Scientist: The target is an Ig-like C2-type domain of human neurofascin.

Target sequence: PTITKQSAKDHIVDPRDNILIECEAKGNPAPSFHWTRNSRFFNIAKDPRVSMRRRSGTLVIDFRSGGRPEEYEGEYQCFARNKFGTALSNRIRLQVS

Starting minibinder: GAEEKRRRIIKLNNKFDKKIEKFKRTMRKEGVSEAKVEEGALFAQFDFADKVEEVVEALEEDEVEAEKELEEKAMDEIIEKHEKLLLN

Predicted starting complex, target first:
Amino acid sequence: PTITKQSAKDHIVDPRDNILIECEAKGNPAPSFHWTRNSRFFNIAKDPRVSMRRRSGTLVIDFRSGGRPEEYEGEYQCFARNKFGTALSNRIRLQVS
Amino acid sequence: GAEEKRRRIIKLNNKFDKKIEKFKRTMRKEGVSEAKVEEGALFAQFDFADKVEEVVEALEEDEVEAEKELEEKAMDEIIEKHEKLLLN
Repeated sequence: PTITKQSAKDHIVDPRDNILIECEAKGNPAPSFHWTRNSRFFNIAKDPRVSMRRRSGTLVIDFRSGGRPEEYEGEYQCFARNKFGTALSNRIRLQVS
Repeated sequence: GAEEKRRRIIKLNNKFDKKIEKFKRTMRKEGVSEAKVEEGALFAQFDFADKVEEVVEALEEDEVEAEKELEEKAMDEIIEKHEKLLLN
């Protein structure tokens, strides 16, 4: 697969907003998407604040039910993969302004 | 409902995390470098996440059936795959 869109390497976000970390890719077959945070598996299934857009790797972290954006600071990397290979995003450093 | 489905998915992920820790211990005892152990564990976790998504999408209305598809056997198959990859 090929990464077609991703957040900037220094991704600075407003603490008043939901966090958006972008990763789009194309490939045939269509790729699946996974993330690491600080080089470890980022298991979004365990975190109700985190969702991933349909057919995309883009993460949305929602604070309407509580939580602090600073909890999600760190270095992220997106892995877009299918049976033919894996494409990696840049390492994206998320910081709250 | 949706809350029960979420609790079951978390339970499955916790069970697989324990298998990942055992995998790491086993590979370290076999002399596999820490970097390769961590990489193998990561891709096994990706494989499990893909399997969960596939089964949940196929059986969207029945989390009990999804859980059966993700039984110990499916988890062990993923672990065995990555053990073989690291020990070649």

Colleague: All structures and binding outcomes here are computational estimates, drawn from predicted interfaces and their scores rather than from measurement.

Scientist: The first mutant carries N13Y and L42V. What do they do?

Colleague: In binder helix 1, N13 hydrogen-bonds to target N43 and rests against K46. In helix 2, L42 touches target T36 and F41. The mutant is superior by the score and becomes the current lead. Y13 lies against target F41, N43 and A45, and V42 meets target R40. Binder I10, F46 and A49 also gain contacts with target K46, T36 and F41, respectively. The tyrosine ring may help by covering more surface, but neither substitution can be credited alone.

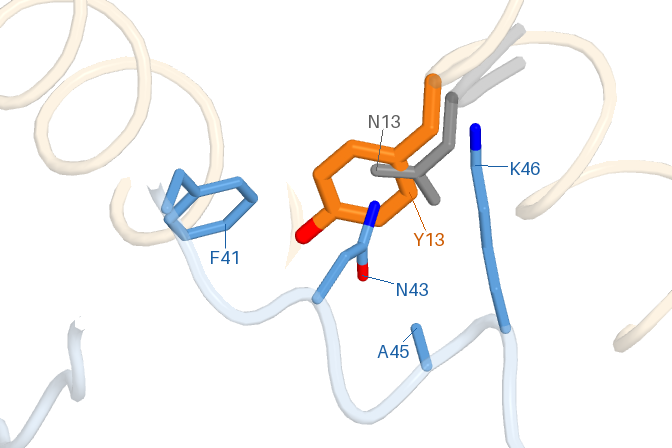
N13Y beside target F41, N43, A45 and K46, with the old side chain gray, the new one orange and target residues blue. Here and below, any dashes link polar atoms that lie close in one sampled model; only those that persist from model to model count as bonds in the text.

Scientist: What about F46D with E53G?

Colleague: Both are in helix 2. Binder F46 nestles among target H34, W35, T36, F41, F79 and R81, while binder E53 has no consistent partner. By the score, this mutant is far inferior to the current lead, and it cannot be placed reliably on the target. A charge in that largely aromatic patch is probably costly, though glycine may also weaken the helix.

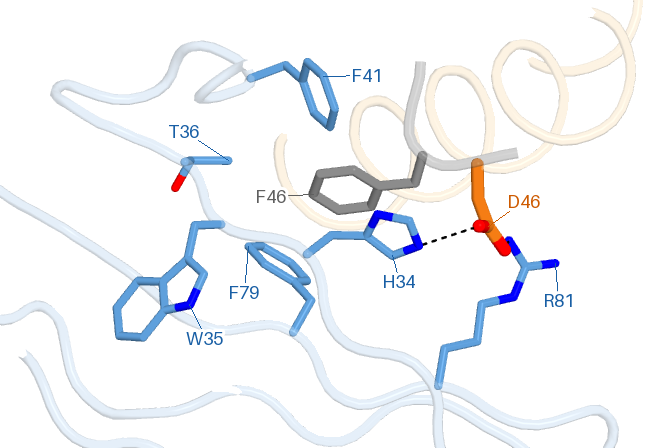
F46D with target H34, W35, T36, F41, F79 and R81.

Scientist: And F46E alone, replacing the same ring?

Colleague: It is far inferior too. Glutamate still reaches target H34, F41, F79 and R81, even forming a salt bridge with R81, while binder Y13 loses target F41. The salt bridge apparently cannot repay the cost of removing a hydrophobic ring and partly shielding a carboxylate from water.

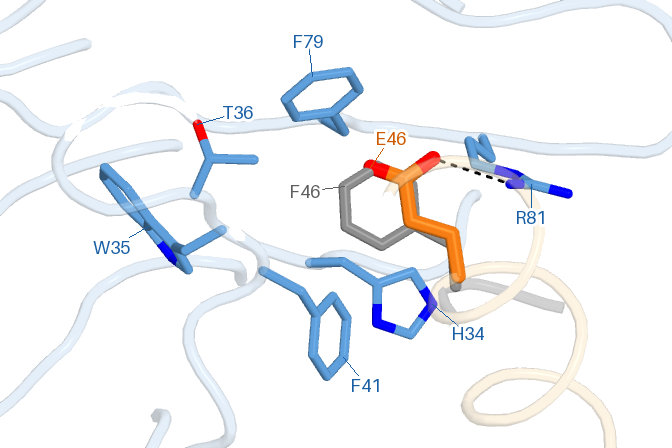
F46E with target H34, W35, T36, F41, F79 and R81.

Scientist: How does F46Y fare in that patch?

Colleague: The score puts it far below the current lead. Tyrosine keeps target H34, F41, F79 and R81 but not W35 or T36, and binder Y13 again loses target F41. Since the only addition is a hydroxyl, the likely explanation is that the patch has no room or suitable partner for that polar group.

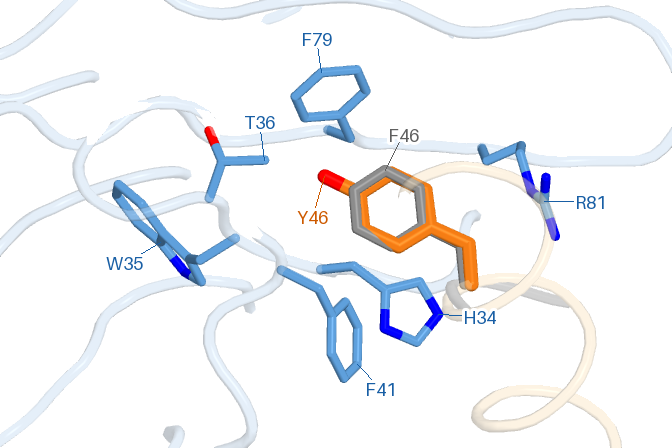
F46Y with target H34, W35, T36, F41, F79 and R81.

Scientist: What happens with E60P?

Colleague: E60 sits in a binder loop and makes no lasting contact with the target. This mutant is superior by the score, so E60P joins N13Y and L42V in the current lead. Proline makes no lasting contact either, leaving the gain unexplained by the interface. Its restricted backbone might steady the loop.

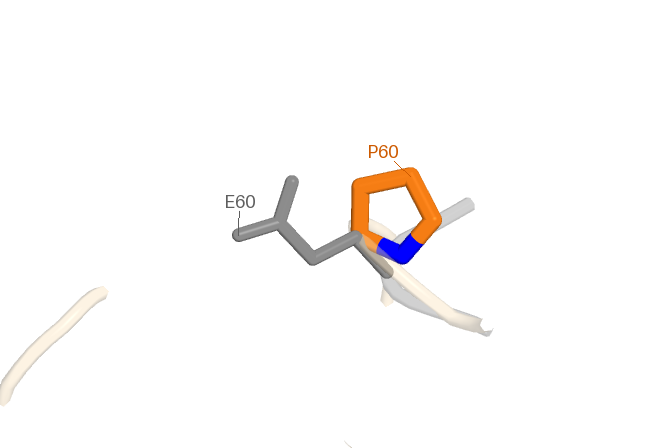
E60P, with no target residue near enough to draw.

Scientist: And D50M?

Colleague: D50, in helix 2, hydrogen-bonds to target S32 and H34, leans on that histidine and forms a salt bridge with target R81. The mutant is about level by the score, so the current lead stays. Methionine only grazes target S32 and H34, while binder E53 gains a hydrogen bond to H34. That bond may compensate, or the aspartate's polar contacts may be worth little over its interactions with water.

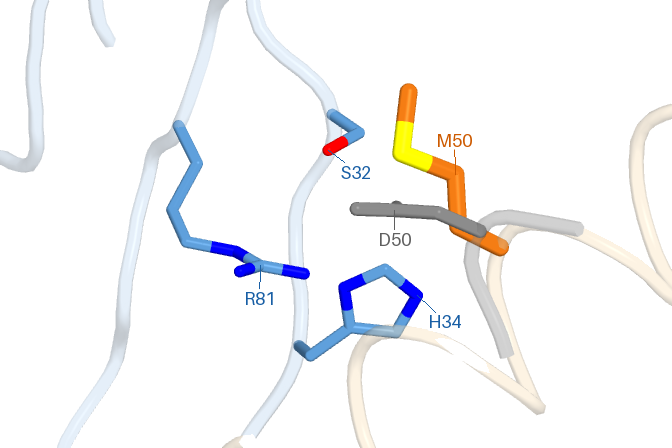
D50M with target S32, H34 and R81.

Scientist: What does F43L do?

Colleague: Binder F43, also in helix 2, rests against target F79. The score is essentially unchanged, and the substitution is not kept. Leucine loses that contact and just brushes target R81, which suggests that the pairing of the two rings contributes little.

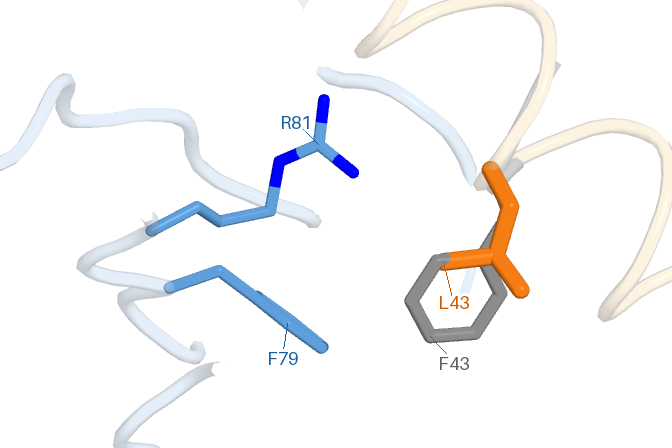
F43L with target F79 and R81.

Scientist: How about F46L?

Colleague: In the current lead, F46 touches target H34, T36, F41, F79 and R81. Leucine comes out roughly equal by the score, and phenylalanine stays. L46 holds all those partners except T36, while binder A49 gains packing against target H34 and binder D50 loses it. A sizeable hydrophobic side chain seems sufficient here, even without an aromatic ring.

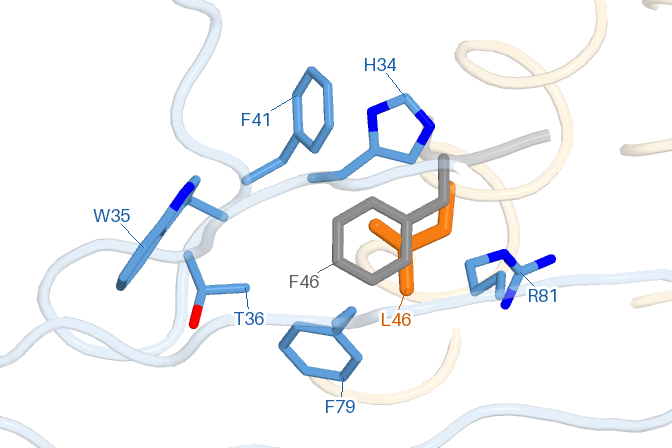
F46L with target H34, W35, T36, F41, F79 and R81.

Scientist: And Y13L together with F46V?

Colleague: Y13 lies against target F41, N43 and A45, and binder F46 fills the patch just described. The pair is far inferior by the score. L13 retains only target N43. V46 touches target H34, F41 and R81 but misses T36 and F79, the latter now meeting binder V42. Both replacements are smaller and probably cover too little surface, though their effects cannot be separated.

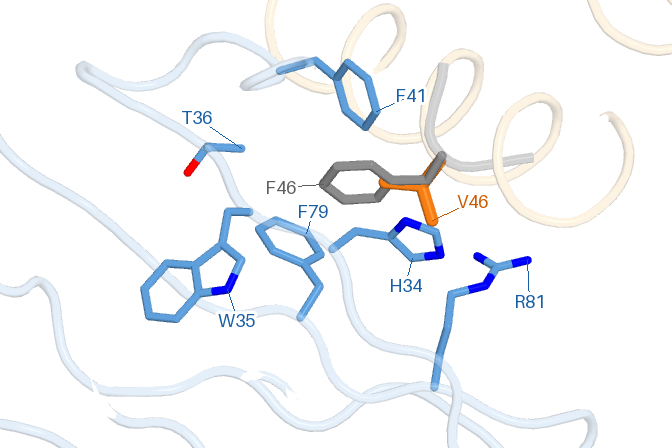
F46V with target H34, W35, T36, F41, F79 and R81.

Scientist: What comes of E71L?

Colleague: E71 is in binder helix 3, without a regular target partner. The mutant proves superior by the score, and E71L is carried into the current lead. Leucine has no regular partner either, and binder Y13 loses target F41, so the contacts do not explain the gain. Leucine favors helices and might stabilize the binder's own fold.

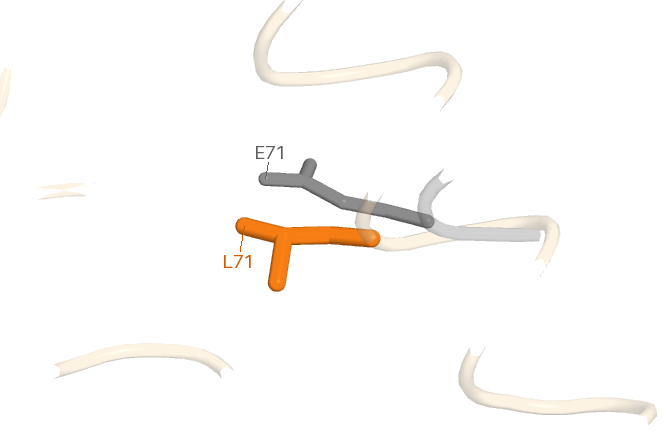
E71L, with no target residue near enough to draw.

Scientist: What about F46I?

Colleague: The ring being replaced still touches target H34, T36, F41, F79 and R81. By the score, the mutant is on a par with the current lead, which keeps F46. Isoleucine retains the same partners as leucine, and binder V42 picks up target F79. Once more, adequate nonpolar bulk appears to be what matters.

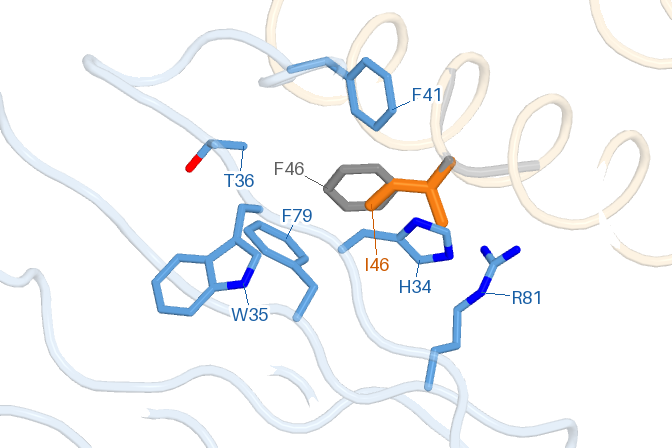
F46I with target H34, W35, T36, F41, F79 and R81.

Scientist: And Y13I with Q45M?

Colleague: Y13 now contacts target N43 and A45, while binder Q45, in helix 2, lies against target F41. This mutant is far inferior by the score. No dependable bound arrangement emerges, so there are no new contacts to interpret. Losing the broad tyrosine ring, the glutamine's amide or both could be responsible.

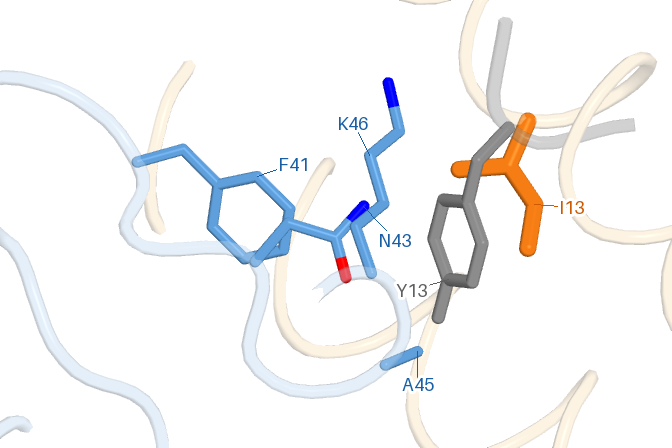
Y13I, with the mutant laid onto the earlier design's pose, beside target F41, N43, A45 and K46.

Scientist: What if those same two residues change by Y13L and Q45L?

Colleague: Again the result is far inferior to the current lead, and the binder's placement is uncertain. Leucine suits helices better than isoleucine does, so helix preference alone is an unlikely explanation. Hydrophobicity does not appear to be enough at one or both positions.

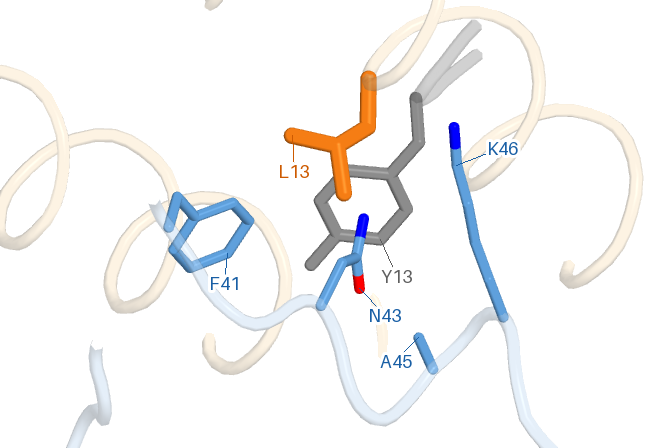
Y13L, with the mutant laid onto the earlier design's pose, beside target F41, N43, A45 and K46.

Scientist: How do Y13T and A49L fare?

Colleague: Y13 has target N43 and A45 as partners, and binder A49, in helix 2, touches target F41. The score marks this mutant as far inferior. Threonine only skims target N43 and K46, while L49 reaches target H34 and F41. Binder F46 trades target T36 for W35, and binder R6 loses target P48. Shrinking one side chain while enlarging another may shift how the helices sit, though either substitution could be at fault.

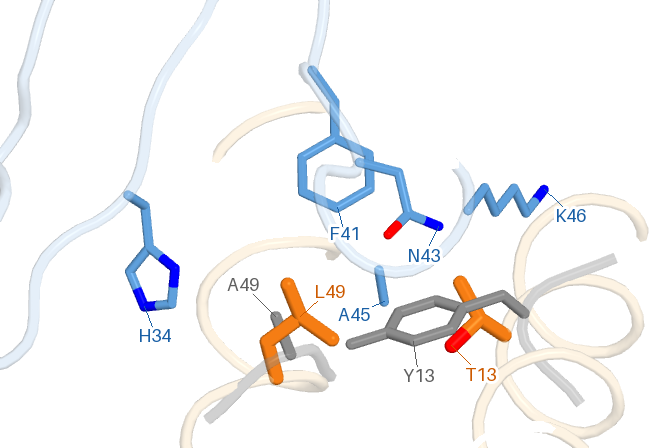
Y13T and A49L with target H34, F41, N43, A45 and K46.

Scientist: And V42A with D50T?

Colleague: Binder V42 lightly touches target T36, S39, R40 and F41, and D50 makes its polar bonds to target S32, H34 and R81. This mutant is inferior by the score. A42 just grazes target T36, T50 has only glancing contact with the aspartate's former partners, and binder E53 hydrogen-bonds to target H34. Because D50M is tolerated, losing aspartate alone seems an insufficient reason. Threonine's poorer fit to a helix, or the smaller residue at 42, may matter.

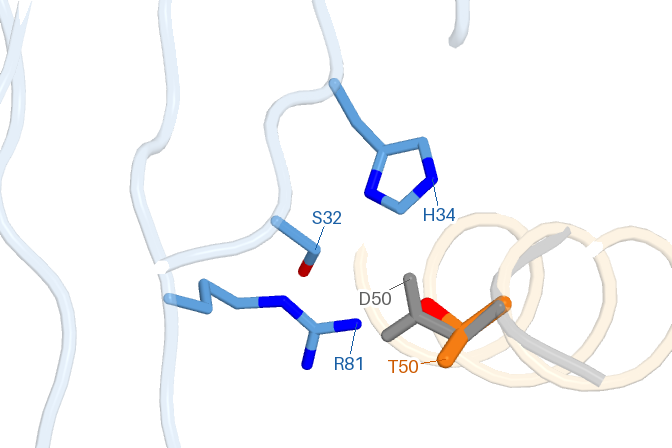
D50T with target S32, H34 and R81.

Scientist: What does F46N do?

Colleague: It replaces the ring lying among target H34, T36, F41, F79 and R81, and the outcome is far inferior by the score. Asparagine keeps only H34 and R81, while binder V42 gains target F79. Even without a charge, a small polar side chain seems poorly suited to this patch.

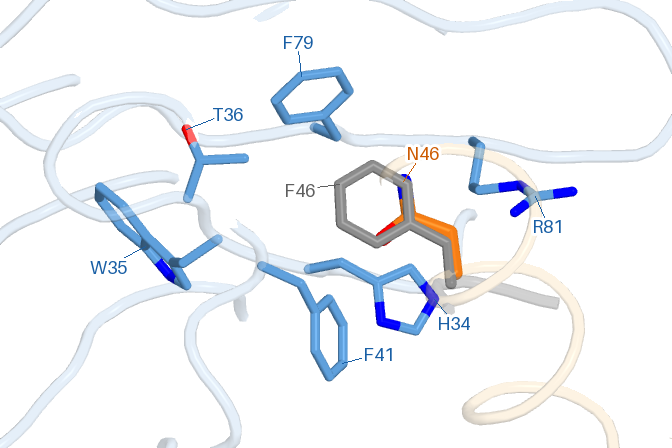
F46N with target H34, W35, T36, F41, F79 and R81.

Scientist: And F43S with D50H?

Colleague: Binder F43 contacts target F79, and D50 bonds to target S32, H34 and R81. The score shows little difference, so the current lead is retained. Serine merely brushes target R81, and histidine settles against target S32 and H34. Binder F46 gains target W35 and a backbone hydrogen bond to R81, while binder E53 hydrogen-bonds to target H34. These additions may offset the losses, and both positions have already tolerated a single substitution.

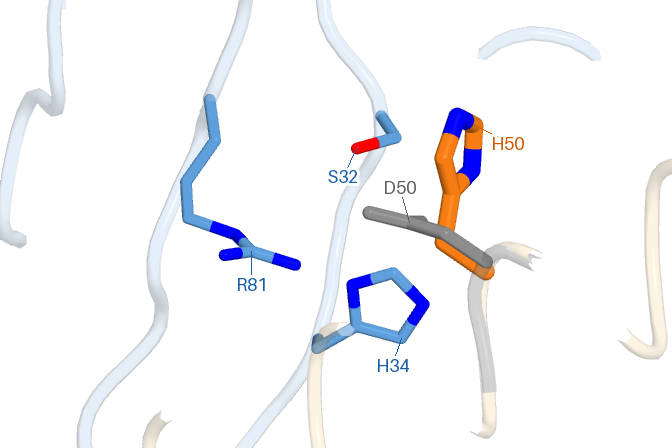
D50H with target S32, H34 and R81.

Scientist: Which design is best overall?

Colleague: The one carrying N13Y, L42V, E60P and E71L. It is far superior to the start by the score, and its interface is predicted with confidence.

Final sequence: GAEEKRRRIIKLYNKFDKKIEKFKRTMRKEGVSEAKVEEGAVFAQFDFADKVEEVVEALPEDEVEAEKELLEKAMDEIIEKHEKLLLN

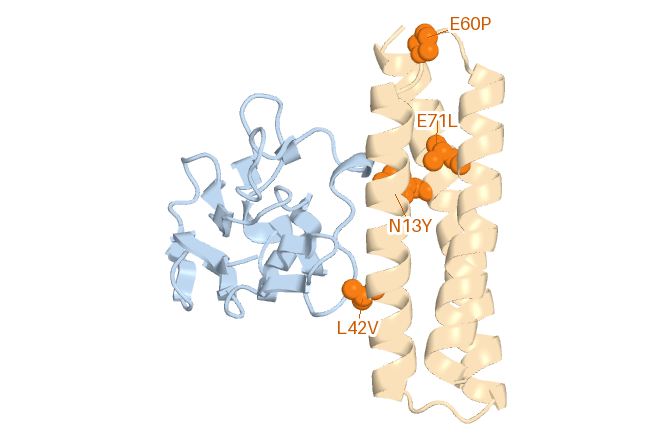
The whole final complex, with the target pale blue, the binder pale orange and side chains that differ from the start as orange spheres.

Scientist: So what does this target want from a binder?

Colleague: The predictions favor a sizeable nonpolar side chain at binder position 46, set against target H34, F41, F79 and R81. Phenylalanine, leucine and isoleucine all serve, whereas acidic or polar residues, even tyrosine, are best avoided. They also favor tyrosine at binder 13, against target N43 and A45. Every mutant that replaces it fares far worse, although each carries a second substitution.

Around those positions, binder I10, N14 and D17 meet target K46 through packing, a hydrogen bond and a salt bridge, and binder R6 touches target P48, though none is varied here. Binder Q45 and A49 lie against target F41, and keeping them is the cautious choice. Binder 43 and 50 accept quite different side chains, but T50 combined with A42 is disfavored. Away from the interface, the predictions prefer proline at binder 60 and leucine at 71, possibly because they steady the fold that presents the binding helices.